The target is a bacterial SnoaL-like domain-containing protein.

Target sequence: MLVAYREALVARDEAAMRALFRADSLVFENGKAEGSFAQYMEHHLGPELGEITEFTFSNPTVNVRMAGHVALGHETYRYRIALTDGRVIERDGVATSVLTHEDGVWKIVQYHSSSRAPRPN

Starting minibinder: SGREAAERILERLFREAREQARRIERLQERAERNGGSEADDVEVVQAILKAPLIMVGIKEVMRLMRENQ

The predicted pose of the binder on its target:
Amino acid sequence: MLVAYREALVARDEAAMRALFRADSLVFENGKAEGSFAQYMEHHLGPELGEITEFTFSNPTVNVRMAGHVALGHETYRYRIALTDGRVIERDGVATSVLTHEDGVWKIVQYHSSSRAPRPN
Amino acid sequence: SGREAAERILERLFREAREQARRIERLQERAERNGGSEADDVEVVQAILKAPLIMVGIKEVMRLMRENQ
Repeated sequence: MLVAYREALVARDEAAMRALFRADSLVFENGKAEGSFAQYMEHHLGPELGEITEFTFSNPTVNVRMAGHVALGHETYRYRIALTDGRVIERDGVATSVLTHEDGVWKIVQYHSSSRAPRPN
Repeated sequence: SGREAAERILERLFREAREQARRIERLQERAERNGGSEADDVEVVQAILKAPLIMVGIKEVMRLMRENQ
């Protein structure tokens, strides 16, 4: 009973995120062309068996330059994942983006993110 | 269990994504009411760009779950 209900809630929430992207948008990640946002997310509904106890973002920056009906963005971030076996995974990431103003709203038309292990201090 | 914890994390991330989408909608409506100033548009775009970070998180959680099967 509850699994199908949860999957319906996830699909609805994904639709809200998909609306922020233009239908012909392009997503790139870590050297890979992922296609549209819908294609990028197509595997999120697989088996959701987890060992993860924590997920957090830290140190985000978001910078925007406006050029008429186009906006250029770049971001930095760190995320942290804690696992039930005690491992902690941290990644430092960057992203660049292009948005357009269309039909009274801003939408993403190109998005590229990548991340790497943080440098030891 | 680890499955229950991961499900709670994913539910939280999707809830955060939904809340961010509502905030973006509100900011876009305000920008239109105010005549679309550059400052208002920057605020809208900044809010939009926080949403993909949430999706990066969701994807990474799902990737780690697959790798640990």

None of these binders was made or tested, and all structures and binding effects are computed predictions.

We evaluated E7Q, R12I and L53Q together, and this binder was predicted to bind more weakly than the starting design. Binder Q7 traded a salt bridge with target R6 for a hydrogen bond, and binder I12 lost the arginine's hydrogen bond to the target F55 backbone. Binder Q53 stayed against target F57 and Y77 and added a hydrogen bond to E75. No single replacement could be blamed, and the starting design remained the current lead.

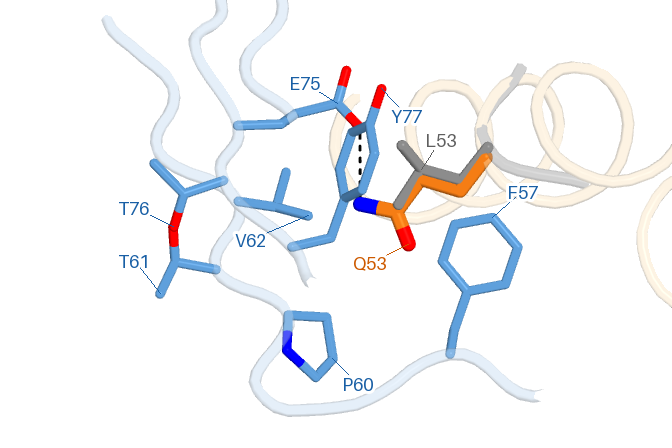
L53Q near target F57, E75 and Y77, with the old side chain gray, the new one orange and target residues blue. These views use one predicted model apiece and draw its polar contacts as dashes; the discussion ignores those that don't recur across predictions.

By the model's reckoning, the Q69Y variant was about as good a binder as the current lead. The binder's terminal glutamine had no stable contact, whereas tyrosine lay against target E48, G50 and E51 and hydrogen-bonded to the E51 backbone. Binder A6 lost its backbone hydrogen bond to target I52, possibly offsetting this. The replacement was not kept.

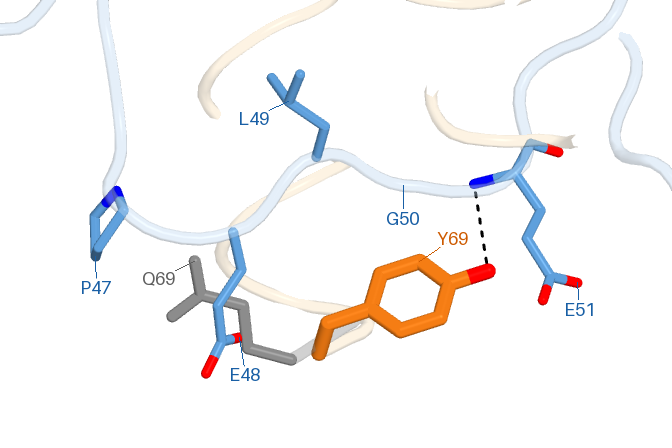
Q69Y beside target residues P47 to E51.

In our computational screen, E7A, F14Y and A21P together were predicted to leave binding essentially unchanged. In the binder's first helix, A7 gave up the salt bridge to target R6, Y14 kept target V10 but lost D13, and P21 sat closer against target A16. The salt bridge therefore seemed dispensable in this combination. None was carried forward.

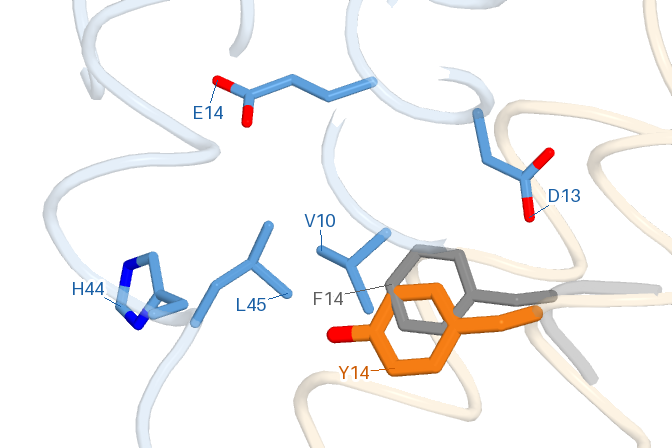
F14Y with target V10, D13 and E14.

The model said A6K with L10I left the interface about as strong as before. Binder K6 touched target T84 in place of the backbone bond to I52, and binder I10 reached target L49, where leucine had made no lasting contact. Elsewhere, binder K59 lost its salt bridge to target E29 but bonded to the Y40 backbone. The current lead stood.

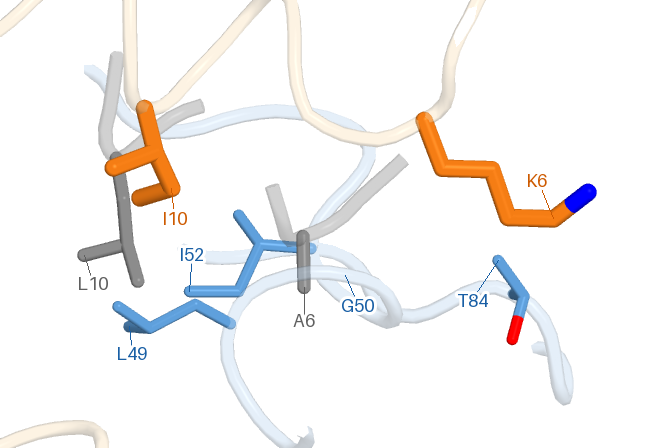
A6K and L10I near target L49, I52 and T84, with the old binder laid onto the new pose.

The R18Q variant's predicted grip on the target was no tighter or looser than before. Binder R18 had formed a salt bridge with target D13 while lying near the like-charged target R12. Glutamine only grazed both, so an attraction and a repulsion may have disappeared together. The binder also shifted position, and the replacement was dropped.

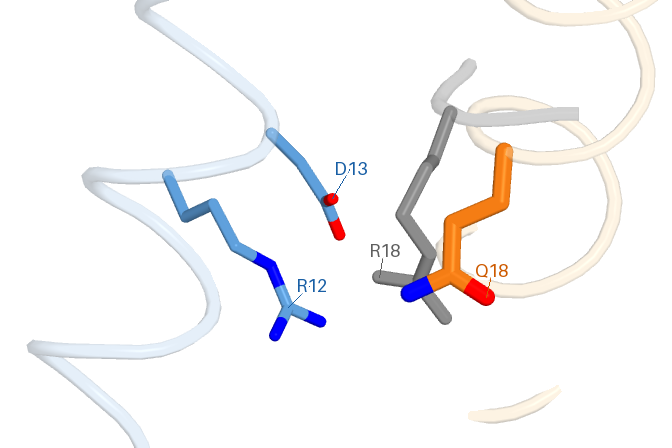
R18Q with target R12 and D13.

We evaluated L49M with L53Y, and this binder was expected to bind about as strongly as the current lead. In its second helix, M49 kept target V62 but exchanged L99 and I108 for V64, G73 and H74. Binder Y53 met the same target aromatics as leucine had, F57 and Y77. These surfaces apparently accepted other bulky side chains without rewarding them, and neither replacement was kept.

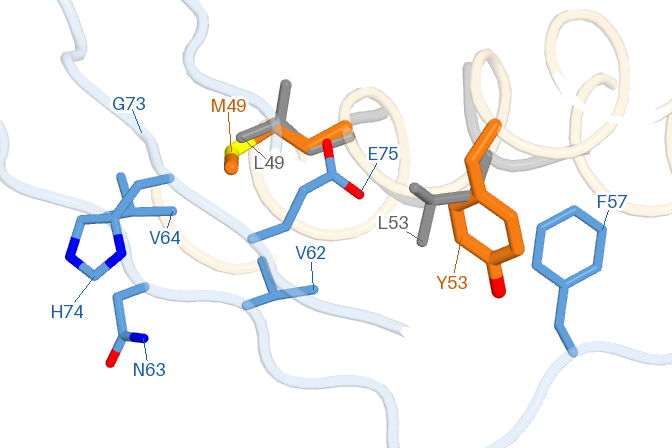
L49M and L53Y with target F57, V62, V64, G73 and H74.

By the model's reckoning, the R12Y, A21I and V61Y variant matched the current lead. Binder Y12 lost the hydrogen bond to the target F55 backbone, while binder I21 filled space against target A16 and M17. Binder Y61 kept target I52 and swapped F55 for I81 and L83. The added nonpolar contact brought no net benefit, so the current lead stayed.

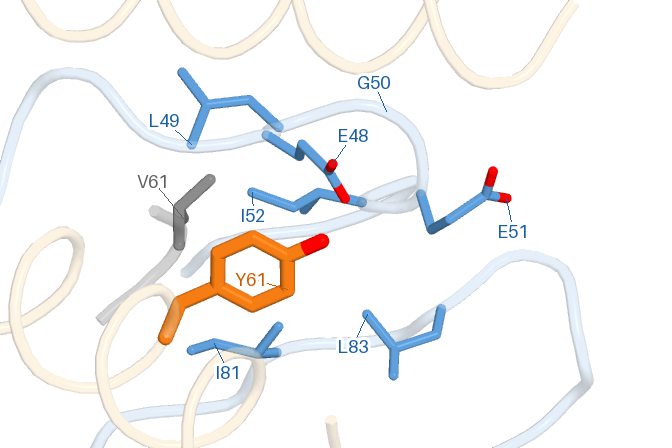
V61Y with target I52, I81 and L83.

In our computational screen, D41Q, K59R and M62R together were predicted to strengthen binding. Binder Q41 preserved aspartate's hydrogen bond and packing with target W106. Binder R59 kept lysine's salt bridge to target E29, added one to E34 and hydrogen-bonded to the Y40 backbone. Binder R62 retained methionine's contact with target L45 and bonded to the H44 backbone. Arginine's long reach and broad, hydrogen-donating tip plausibly suited these carboxylates and backbone carbonyls, although no replacement was tried alone. This variant became the current lead.

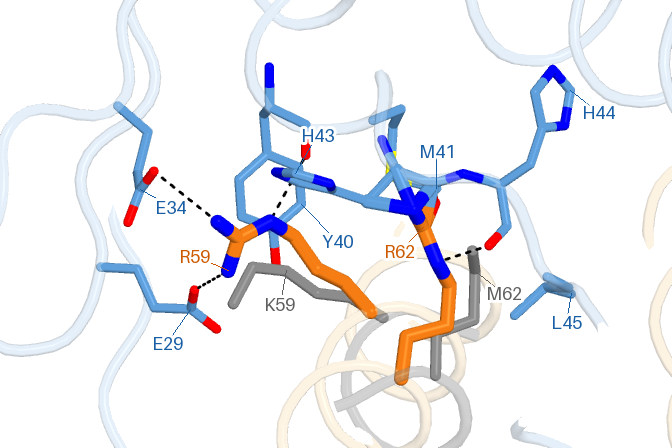
K59R and M62R with target E29, E34, Y40, H44 and L45.

The model said I24V with V42I strengthened the interface. Both kept their partners, binder V24 against target L20 and binder I42 against target M66. Elsewhere, binder E11 gained a salt bridge to target R6, and binder P52 and M55 reached target I108 and F21, respectively. Moving a methyl group's worth of bulk may have reseated the helices, but the local contacts did not explain the gain. Both replacements were carried forward.

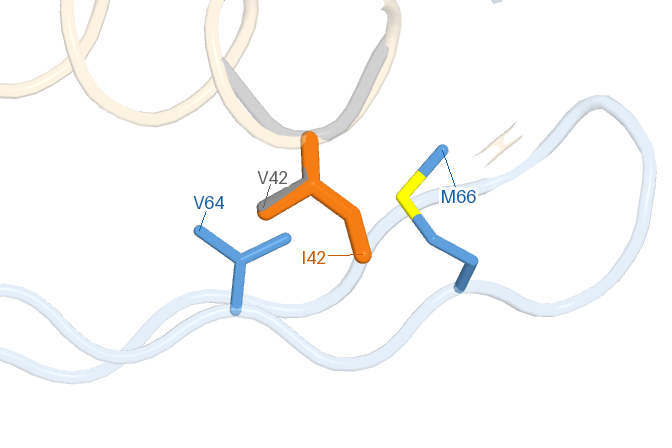
V42I with target V64 and M66.

The P52A variant's predicted grip on the target was tighter than before. Proline, midway along the binder's second helix, had touched target F21, I108 and Y111. Alanine kept only Y111, which binder V56 now reached too. Proline lacks the amide hydrogen that a regular helix needs, so a better-formed helix may have outweighed the lost contact. This variant became the current lead.

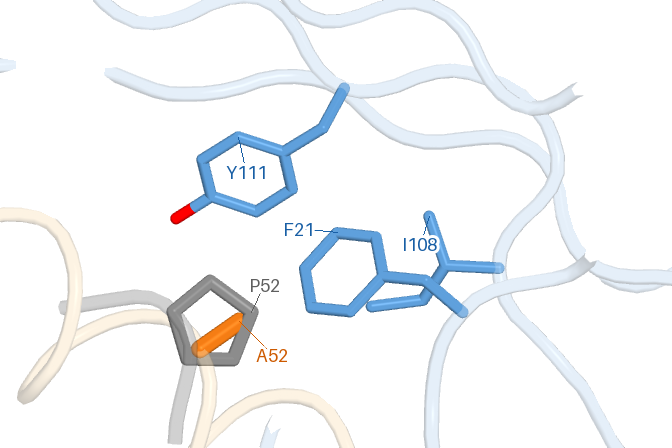
P52A with target F21, I108 and Y111.

We evaluated I58N, and this binder was predicted to bind more weakly than the current lead. Asparagine touched target M41, as isoleucine had, but nearby binder M55 lost target F21, Y40 and Y111. A polar amide probably suited the methionine surface poorly and gave less support to the neighboring hydrophobic cluster. I58 was retained.

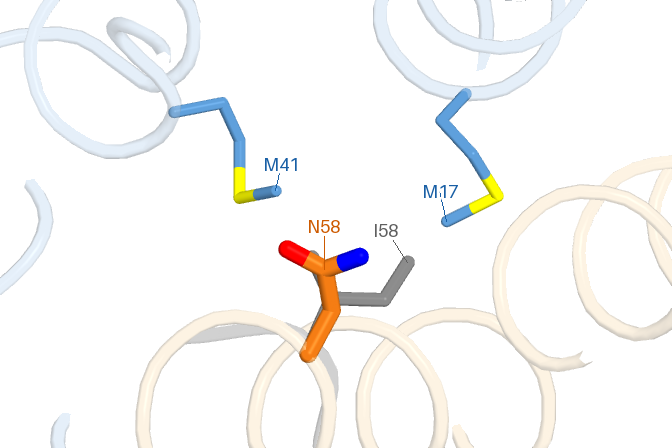
I58N with target M17 and M41.

By the model's reckoning, the I42V, L53S and M65D variant was about as good a binder as the current lead. Binder V42 still met target M66, while binder S53 largely withdrew from target F57 and Y77. Binder D65 left target L49 for L45 and a hydrogen bond to the G46 backbone. Restoring valine cost nothing overall in this combination, leaving the individual value of I42 uncertain. The variant was set aside.

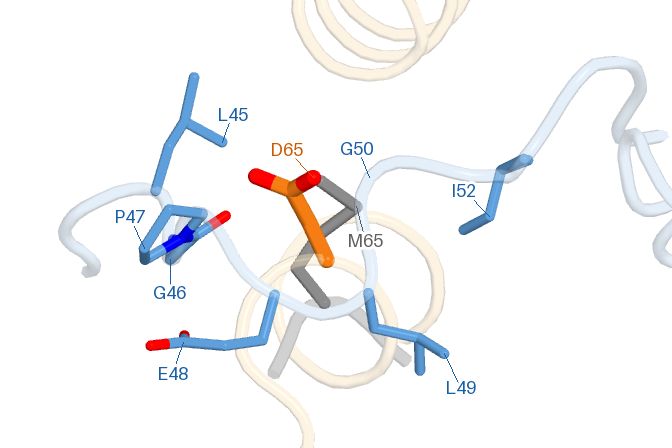
M65D beside target residues L45 to G50.

In our computational screen, R3I, A5R and E67L together were predicted to leave binding much as it was. All lay near the binder's ends and had only brushed the target. Binder I3 still just grazed target L49, binder R5 rested against target T53, and binder L67 lost a faint contact with target L45. These positions seemed peripheral, and the current lead stood.

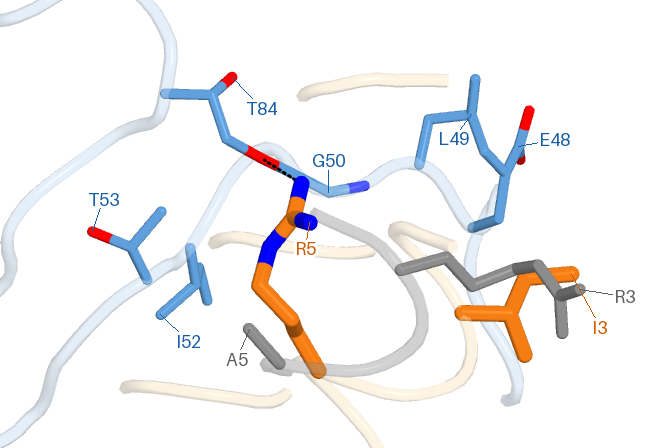
A5R and R3I near target L49, G50, I52 and T53.

The model said F14L with I48L left the strength of the interface intact. Binder L14 held target V10 and D13 but lost E14 and M41. Binder L48 held target L20, L99 and W106 but lost I108. Leucine presumably preserved enough nonpolar contact at both sites. Neither replacement was adopted.

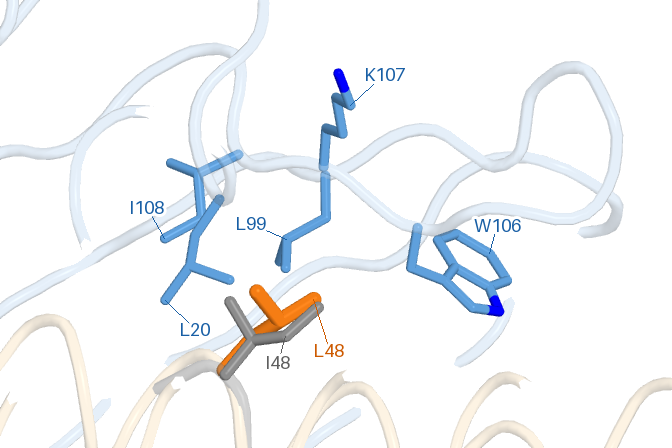
I48L with target L20, L99, W106 and I108.

The L53A variant's computed grip on the target was no tighter or looser than before. Alanine only skimmed target F57 and Y77, where leucine had fitted snugly, while binder L49 gained contact with target E75. Together with the tyrosine and serine variants, this suggested that binder position 53 contributed little, though it did not show whether glutamine was harmful there. L53 stayed.

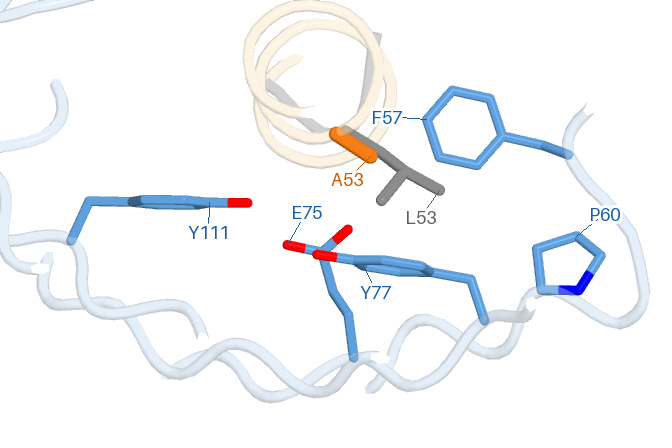
L53A with target F57, E75, Y77 and Y111.

We evaluated E60M with R66F, and this binder was expected to bind about as strongly as the current lead. Binder E60 had hydrogen-bonded to target Y79 but sat near the like-charged target E29. Methionine removed both features and lay against target F55 and Y79, perhaps an even trade. Binder F66 lost arginine's contact with target E48 and hardly reached H44 and L45. Neither was kept.

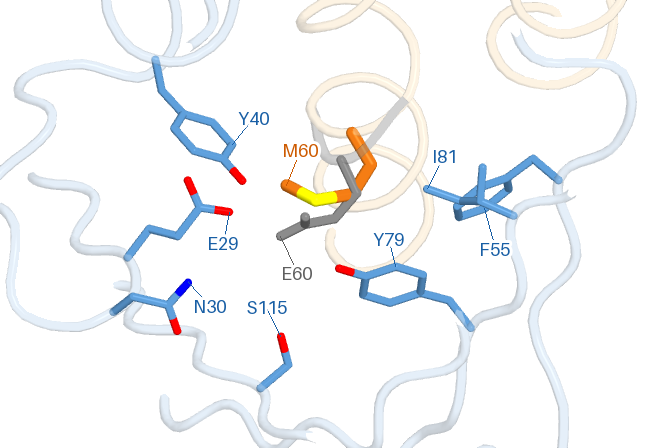
E60M with target E29, F55 and Y79.

The best design carried I24V, D41Q, V42I, P52A, K59R and M62R. It was predicted to bind far better than the starting design, with a confidently modelled interface.

Final minibinder: SGREAAERILERLFREAREQARRVERLQERAERNGGSEADQIEVVQAILKAALIMVGIREVRRLMRENQ

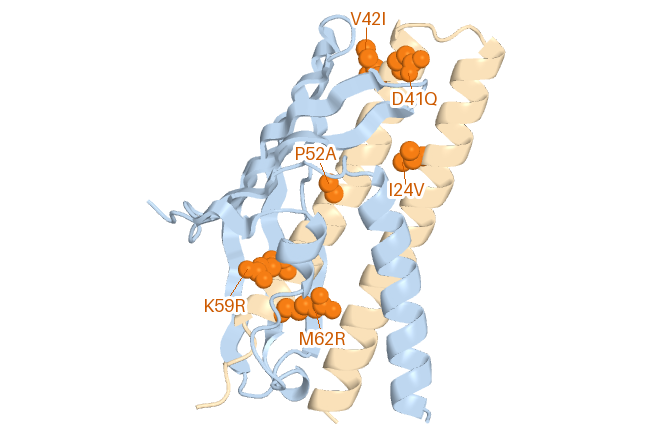
The final complex, with the target pale blue, the binder pale orange and side chains that differ from the start as orange spheres.

The predictions favored a largely hydrophobic second helix on the binder, edged with polar contacts. Binder V45 and I48 covered target L99 and W106, M55 nestled among target M17, F21, F37, Y40, M41 and Y111, and I58 met target M41. Binder Q28 and Q41 hydrogen-bonded to target W106. Of these, V45, M55 and Q28 were never varied, so their importance rested on contacts alone.

The clearest preferences, each from a single replacement, were alanine over proline at binder position 52 and isoleucine over asparagine at 58. As parts of combined changes, the predictions also favored arginine at binder 59 facing target E29 and E34, arginine at 62 within reach of the target backbone around M41 to H44, glutamine at 41, and branched nonpolar residues at 24 and 42. They argued against proline at 52, a polar amide at 58, and the combination of E7Q, R12I and L53Q. Changing side-chain size at 53 or adding contacts at the binder's ends brought no predicted benefit.